# Mutating a nanobody against ribosomal protein uS15

The target is bacterial small ribosomal subunit protein uS15: MAITPDQKKQLIESYRRDDTDTGSPEVQVAILTTRIEYLTRHFQTHSKDHGSRRGLLQLVGQRRRLLKYLRNTDAGRYQTLIGRLGLRR

The starting nanobody, numbered sequentially rather than by an antibody scheme: EVQLVESGGGLVQPGGSLTLSCAASGFTYSIYTMAWYRQAPGKKRELVAYIVSLGFTNYMDSVKGRFTISRDNAKNSVYLQMNSLRAEDTAVYYCAKLIVDDSDDEIEIYDYWGQGTLVTVSS

Co-folded model of the target and the binder:
């Protein structure tokens, strides 16, 4: 299962920093989080699908890098995002 | 530690409704998928519905339009509203929580399962 355009639009609207934001770390992390969860459900039932495993690793890596970037450049925004997502503190 | 406790099962007539609840105990994060599974005697366990951490839902075809999954992150709970119940919905329903742990450059997938709650649909 993949994220639908409507779901992506909802995430952009919910996590954008302002009306012009379509690609901030907050938006990207929210989209990646949803993609990771969908792919993980697939991987749970198709564990020998090496393509899906590689894709999962890539998405998780992308999210890690964005979170690290945000933490290093704006700790306040980072804490707000982590709180909304319930990620580790 | 995380523990999952299902409740709300019981005996109901065809066409009836039940609300199942699943409460997590212990400290949990919001970033995880919650799901309901069911298993009838002698049958394979099957996925009924799931809800991802940011609120999007998915349902098996036979329950679409009749069942609704929802979550309350403040109460650390997930619910399954079951309407228009049929005899084939009779099963033990299990709440499950799926977490992806990526802390060690390895991805580990953890499933947490409750004890199950019995739903019997019988005239």
């Amino acid at each position: 299962m993949a994220i639908t355009p409507d779901q992506k639009k909802q995430l952009i609207e919910s996590y954008r920093r302002d009306d012009t934001d379509t690609g901030s770390p907050e938006v990207q992390v929210a989209i990646l989080t949803t993609r990771i969860e969908y792919l993980t459900r697939h991987f749970q039932t198709h564990s020998k699908d090496h393509g899906s495993r590689r894709g999962l690793l890539q998405l998780v890596g992308q999210r890690r890098r964005l979170l690290k970037y945000l933490r290093n450049t704006d700790a306040g925004r980072y804490q707000t995002l982590i709180g909304r997502l319930g990620l580790r503190r | 530690e995380v523990q999952l406790v299902e409740s709300g099962g019981g005996l109901v007539q065809p066409g009836g409704s039940l609300t199942l609840s699943c409460a997590a105990s212990g400290f949990t994060y919001s970033i995880y998928t919650m799901a309901w599974y069911r298993q009838a005697p002698g049958k394979k366990r099957e996925l009924v519905a799931y809800i991802v951490s940011l609120g999007f839902t998915n349902y098996m075809d036979s329950v679409k339009g009749r069942f609704t999954i929802s979550r309350d992150n403040a109460k650390n709970s997930v619910y399954l509203q079951m309407n228009s119940l049929r005899a084939e919905d009779t099963a033990v329903y299990y709440c499950a929580k799926l977490i992806v742990d990526d802390s060690d450059d390895e991805i580990e997938i953890y499933d947490y399962w409750g004890q199950g709650t019995l739903v019997t649909v019988s005239s």

All structures and outcomes here are computed predictions, with no experimental confirmation.

## 1. Y29→T

The Y29→T mutant is predicted to bind far less tightly than the starting design, which stays the incumbent. Y29, in the binder's CDR1, rests against the target loop of G86, L87 and R88. With threonine there, the nanobody has no reliable placement on the target. Threonine may be too short to reach along that loop.

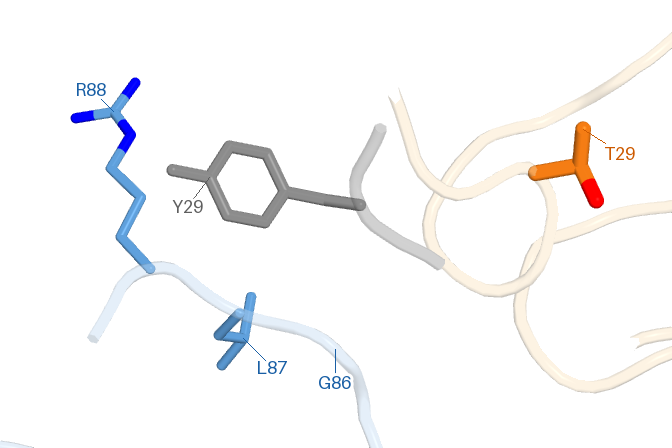
Y29→T laid onto the earlier design's pose, with the old side chain gray, the new one orange and target G86, L87 and R88 blue. Dashes in these pictures mark polar contacts in a single prediction; the discussion ignores those that don't recur across predictions.

## 2. Y29→L and F56→Y

Predicted affinity with Y29→L and F56→Y drops far below the incumbent's. Leucine replaces the ring beside the target loop, while tyrosine adds a hydroxyl to a CDR2 ring that sits against target Q7, Q10, L11 and T34. The modelled complex is too uncertain to show new contacts, and either mutation or both could be responsible.

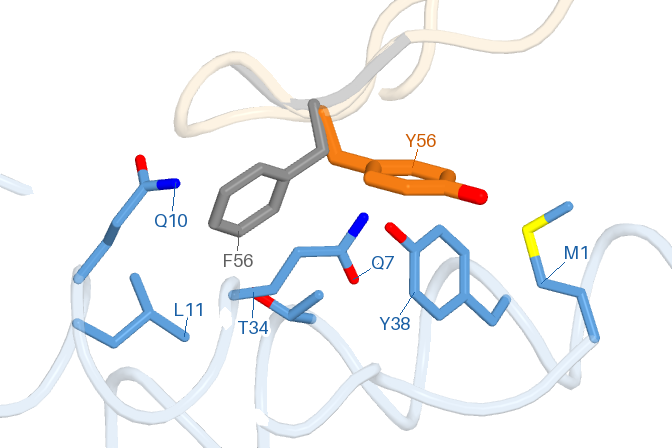
F56→Y laid onto the earlier design's pose, with target M1, Q7, Q10, L11, T34 and Y38.

## 3. Y29→R and L98→F

If the binder takes on Y29→R and L98→F, its engagement is expected to stay about the same, so the incumbent stands. R29 gives up tyrosine's loop contacts and finds no lasting partner. In CDR3, F98 covers target T40, R41 and Q44, as leucine does. Nearby, target R41 loses its hydrogen bond to binder Y37 but gains contact with binder L47.

So Y29 can be replaced in at least this setting. Arginine's long, polar-tipped side chain may be acceptable, or F98 may offset a loss.

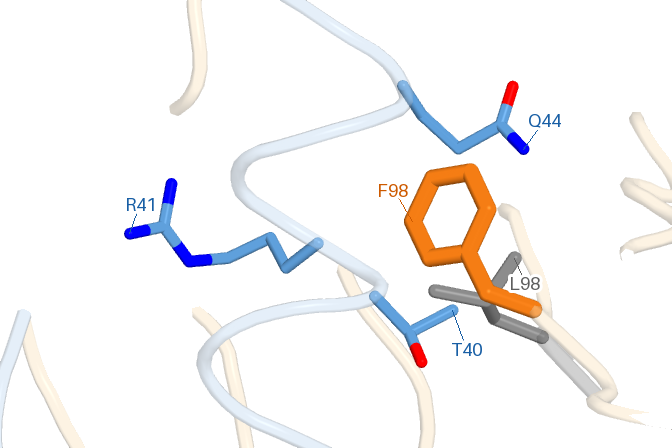
L98→F with target T40, R41 and Q44.

## 4. S53→G and D104→N

The mutant carrying S53→G and D104→N is predicted to bind about as tightly as the incumbent and is not kept. In CDR2, glycine loses serine's side-chain hydrogen bond to target E37 but preserves the backbone one. In CDR3, D104 only grazes target R64, whereas N104 makes a backbone hydrogen bond to it. The serine hydroxyl may be dispensable, although the CDR3 gain could be masking a cost.

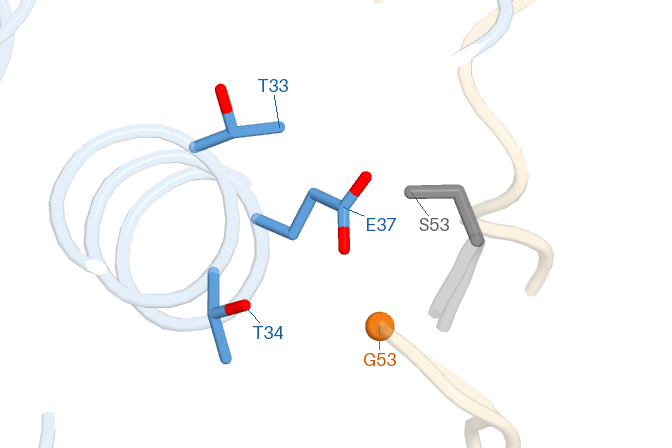
S53→G with target T33, T34 and E37.

## 5. Y29→F

For Y29→F, computed affinity is greatly diminished relative to the incumbent. Phenylalanine retains the ring that meets target G86, L87 and R88, lacking only the hydroxyl, yet no dependable binding arrangement emerges. A ring alone appears insufficient. A preference for a long side chain with a polar end would fit the threonine, leucine and arginine mutants too, though the latter two carry second mutations.

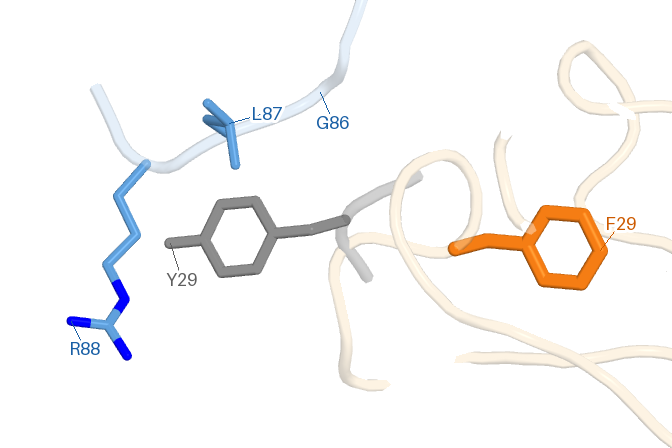
Y29→F laid onto the earlier design's pose, with target G86, L87 and R88.

## 6. I31→S

With I31→S, engagement is predicted to be enhanced, and this mutant becomes the incumbent. Isoleucine at this CDR1 position leans on target T33 and L87. Serine instead sits against target E37 and hydrogen-bonds to it, while binder Y29 loses touch with target L87. A small hydroxyl donor is a natural partner for a carboxylate, and here that pairing plausibly outweighs the lost nonpolar contact.

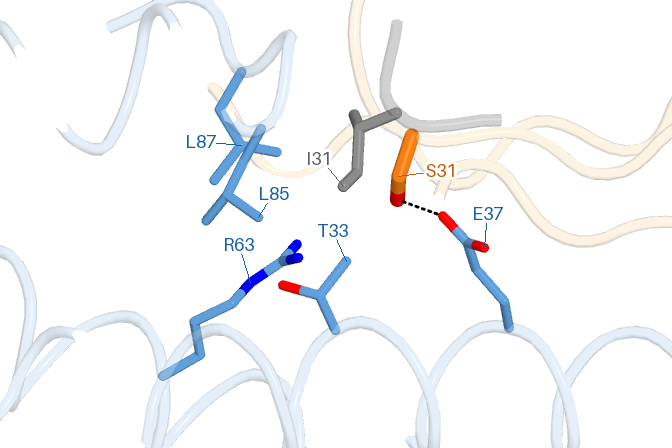
I31→S with target T33, E37, R63, L85 and L87.

## 7. Y29→F alongside S31

The complex with Y29→F, now made in the S31 background, is predicted to be far weaker than the incumbent's. In this incumbent, Y29 both lies against target R88 and hydrogen-bonds to it. Phenylalanine's side chain cannot make that bond, and the binder's placement again becomes uncertain. The same result in two backgrounds strengthens the case that tyrosine's hydroxyl matters.

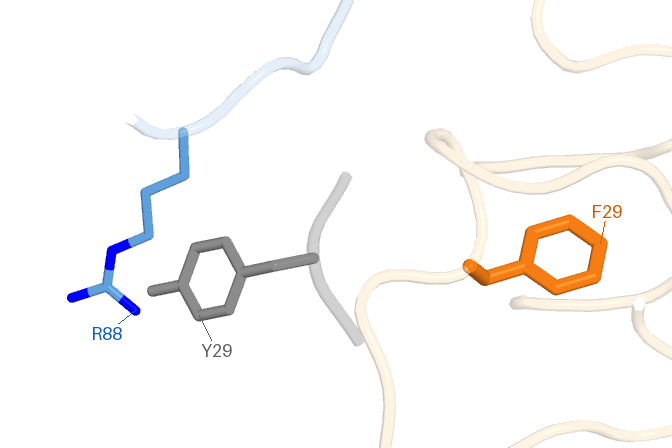
Y29→F laid onto the earlier design's pose, with target R88.

## 8. F56→H

Modelled affinity for F56→H falls far short of the incumbent's. F56 fits against target Q7, Q10, L11 and T34, while the histidine mutant yields no trustworthy interface. Histidine is also flat and aromatic, but smaller and more polar. It is probably a poorer match for target L11 and the carbon portions of the surrounding side chains.

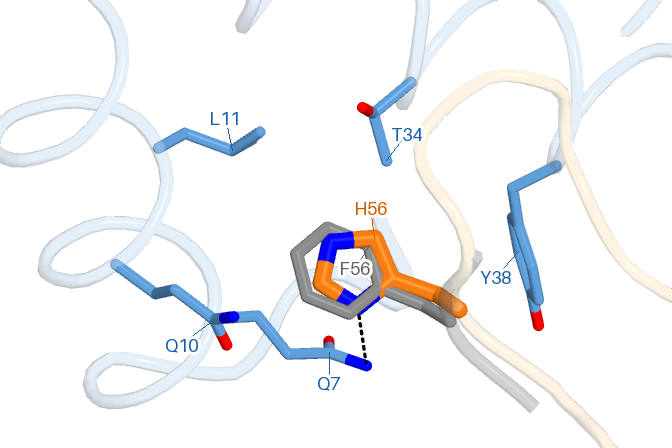
F56→H with target Q7, Q10, L11, T34 and Y38.

## 9. S30→N and V52→N

Giving the binder S30→N and V52→N is expected to impair engagement severely compared with the incumbent. S30 in CDR1 only brushes target G86, whereas V52 in CDR2 is seated against target E37 and Y38. The mutant cannot be placed reliably. Burying a polar amide in valine's place is a reasonable suspect, but neither mutation is tested alone.

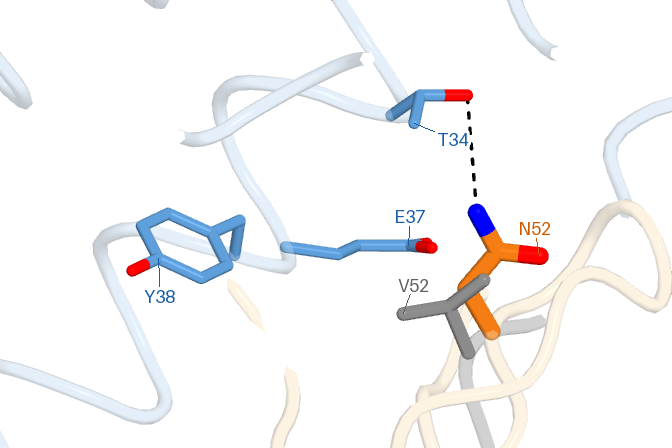
V52→N with target T34, E37 and Y38.

## 10. S31→W

The S31→W mutant is predicted to bind less tightly than the incumbent, so serine stays. The hydrogen bond and close contact with target E37 disappear, and tryptophan merely skims target E37, G86 and L87. The indole seems too bulky to settle here, so its extra surface does not make up for what is lost.

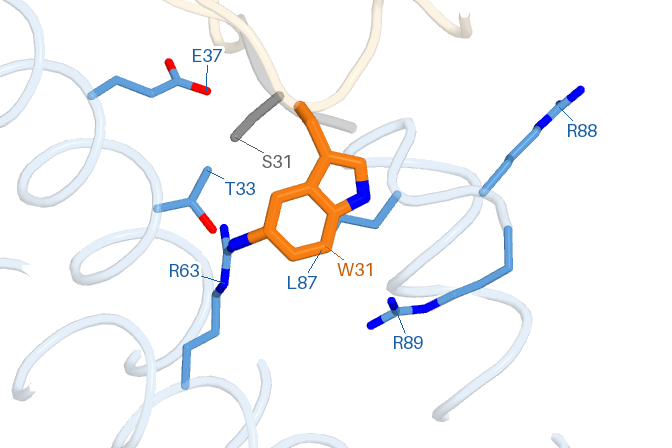
S31→W with target T33, E37, R63, L87, R88 and R89.

## 11. F56→T

Predicted affinity after F56→T is far lower than the incumbent's. No convincing complex forms once the ring against target Q7, Q10, L11 and T34 is gone. Short, branched threonine probably cannot span that patch. Together with the histidine mutant, this suggests a need for both size and nonpolar character.

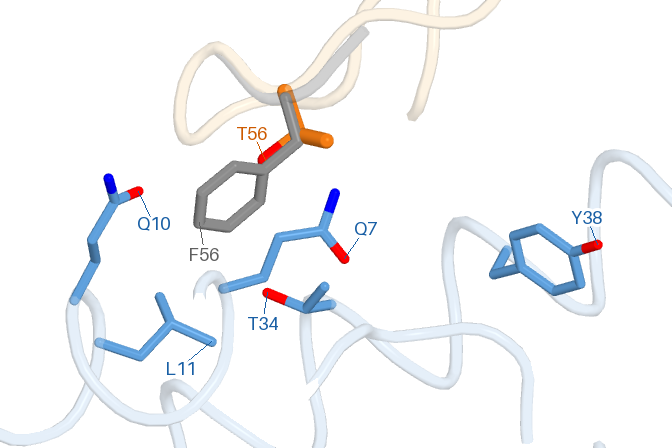
F56→T with target Q7, Q10, L11, T34 and Y38.

## 12. M34→Y and I107→V

If the binder takes on M34→Y and I107→V, its predicted engagement improves, and both join S31 in the new incumbent. Binder position 34, in CDR1, has only marginal contact with target R41 before and after. In CDR3, V107 keeps isoleucine's hydrophobic contacts with target L57 and V60 and adds a backbone hydrogen bond to target R53.

Elsewhere, binder Y32 gains a backbone hydrogen bond to target E37, and binder I109 gains contact with target T40. The loops may be seating better, but the credit cannot be divided between the mutations.

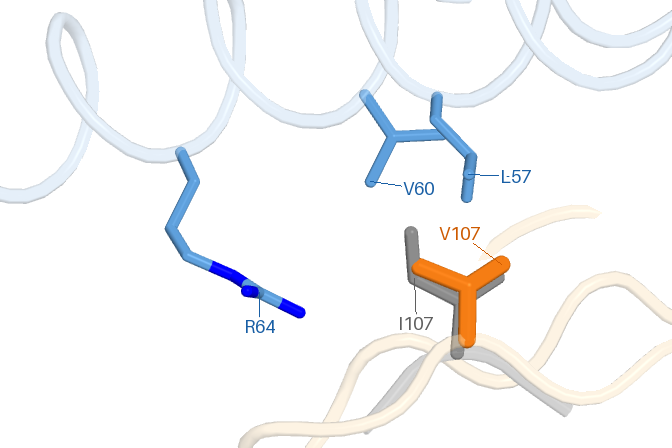
I107→V with target L57, V60 and R64.

## 13. Y32→G

The Y32→G mutant is predicted to bind more tightly than the incumbent and takes its place. Tyrosine and glycine make the same backbone hydrogen bond to target E37, so the visible changes lie elsewhere in CDR1. Binder S30 and S31 now form backbone-to-backbone hydrogen bonds with target G86, and binder Y29 regains target L87. In exchange, binder S31 and T33 ease away from target E37, and S31 loses a hydrogen bond to target R63.

Glycine's flexibility, or simply the removal of a bulky ring, may let CDR1 line up with the target loop.

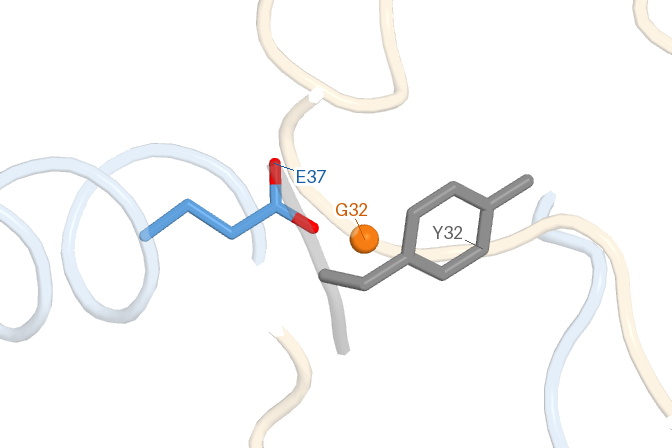
Y32→G with target E37.

## 14. S31→I

With S31→I, computed affinity is about level with the incumbent's, and serine is retained. Isoleucine preserves the backbone pairing with target G86 and still rests against it. It loses serine's side-chain hydrogen bond to that residue but reaches target L87.

Serine outperforms isoleucine in mutant 6, so the preference depends on context. Now that this position binds partly through its backbone, the choice between the two may matter less.

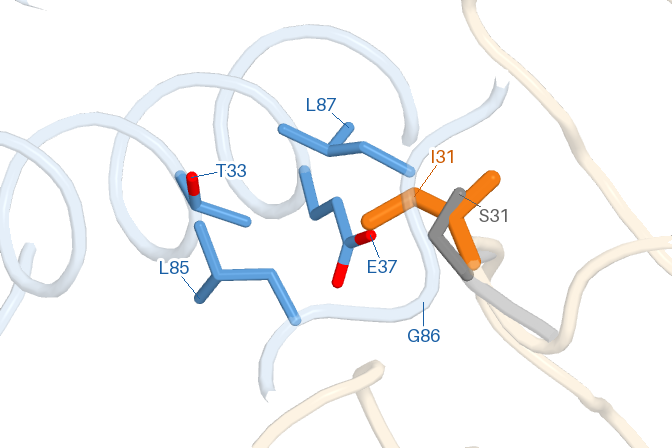
S31→I with target T33, E37, L85, G86 and L87.

## 15. T33→R and D111→L

Adding T33→R and D111→L is expected to leave engagement far weaker than the incumbent's. Both positions begin with only glancing contacts. Afterwards, R33 in CDR1 presses against target R41, and L111 in CDR3 against target Q44. Meanwhile, the hydrogen bonds from binder S30 to target G86 and from binder Y37 to target R41 are lost.

Closer contact is not necessarily favorable. Bringing two arginines together while removing an acidic residue could be electrostatically costly, though the individual effects are unresolved.

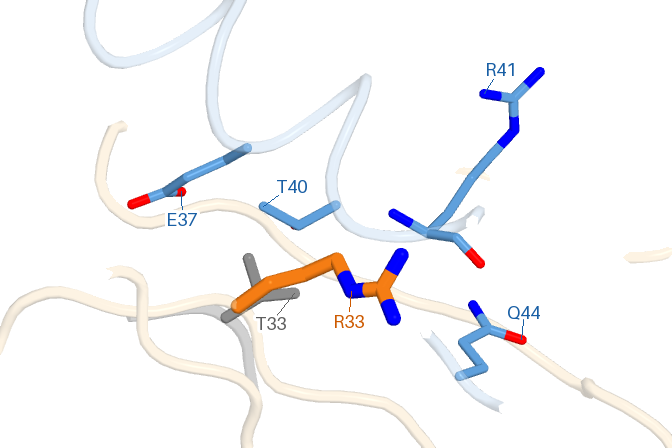
T33→R with target E37, T40, R41 and Q44.

## 16. D105→N

The D105→N mutant is predicted to bind about as tightly as the incumbent and is not carried forward. Either residue at this CDR3 position scarcely reaches target R64, which may be why removing the charge makes little difference. Binder N58 also loses contact with target M1, at no apparent cost.

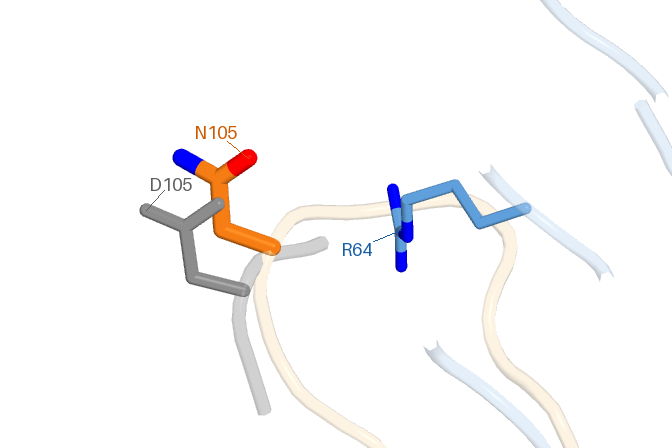
D105→N with target R64.

## 17. F56→S and I109→L

Predicted affinity with F56→S and I109→L is sharply reduced, leaving the incumbent in place. S56 touches target Q7 and Y38 but lacks phenylalanine's contacts with Q10, L11 and T34. In CDR3, L109 holds on to target T40 and F43 but loses target L56. The earlier mutants at binder position 56 make the missing ring the likelier cause, although leucine may contribute.

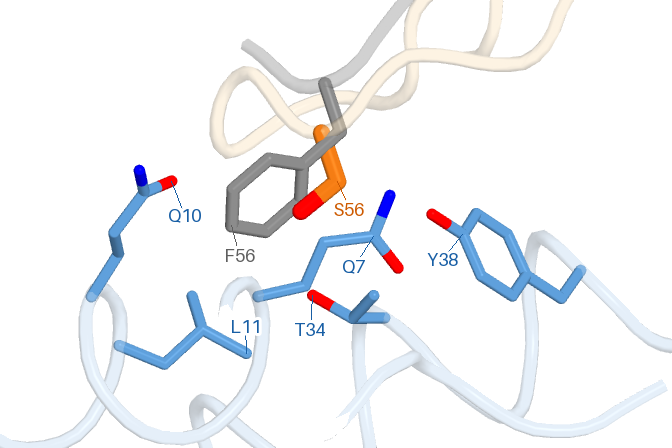
F56→S with target Q7, Q10, L11, T34 and Y38.

## The best design and what the predictions favor

Mutant 13 is the best overall. It carries I31→S, Y32→G, M34→Y and I107→V, and is predicted to bind far better than the start.

Its sequence is: EVQLVESGGGLVQPGGSLTLSCAASGFTYSSGTYAWYRQAPGKKRELVAYIVSLGFTNYMDSVKGRFTISRDNAKNSVYLQMNSLRAEDTAVYYCAKLIVDDSDDEVEIYDYWGQGTLVTVSS

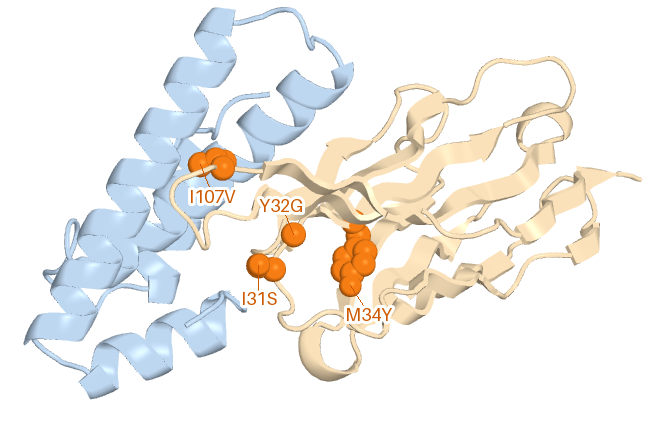
The whole final complex, with the target pale blue, the binder pale orange and side chains that differ from the start as orange spheres.

In CDR1, the predictions favor tyrosine at binder position 29, hydroxyl included, beside target L87 and R88. They also favor glycine at 32, with the backbone of 30 and 31 paired to target G86. In that setting, serine and isoleucine serve about equally at 31.

In CDR2, they favor phenylalanine at 56 against the patch around target L11. Binder Y50, V52 and L54 supply further packing, while binder S53 and framework Y37 hydrogen-bond to target E37 and R41 respectively, though none of these is tested alone.

In CDR3, the modelled interface uses nonpolar side chains at 98, 100, 107 and 109 against the helical surface that includes target T40, F43, L57 and V60. Binder D101 and D102 form salt bridges with target R88 and R63 respectively, whereas the charge on binder D105 appears optional.

The predictions argue against threonine or phenylalanine at binder position 29, tryptophan at 31, and smaller or more polar residues at 56. They also disfavor Y29→L with F56→Y, S30→N with V52→N, and T33→R with D111→L, each judged only as a pair.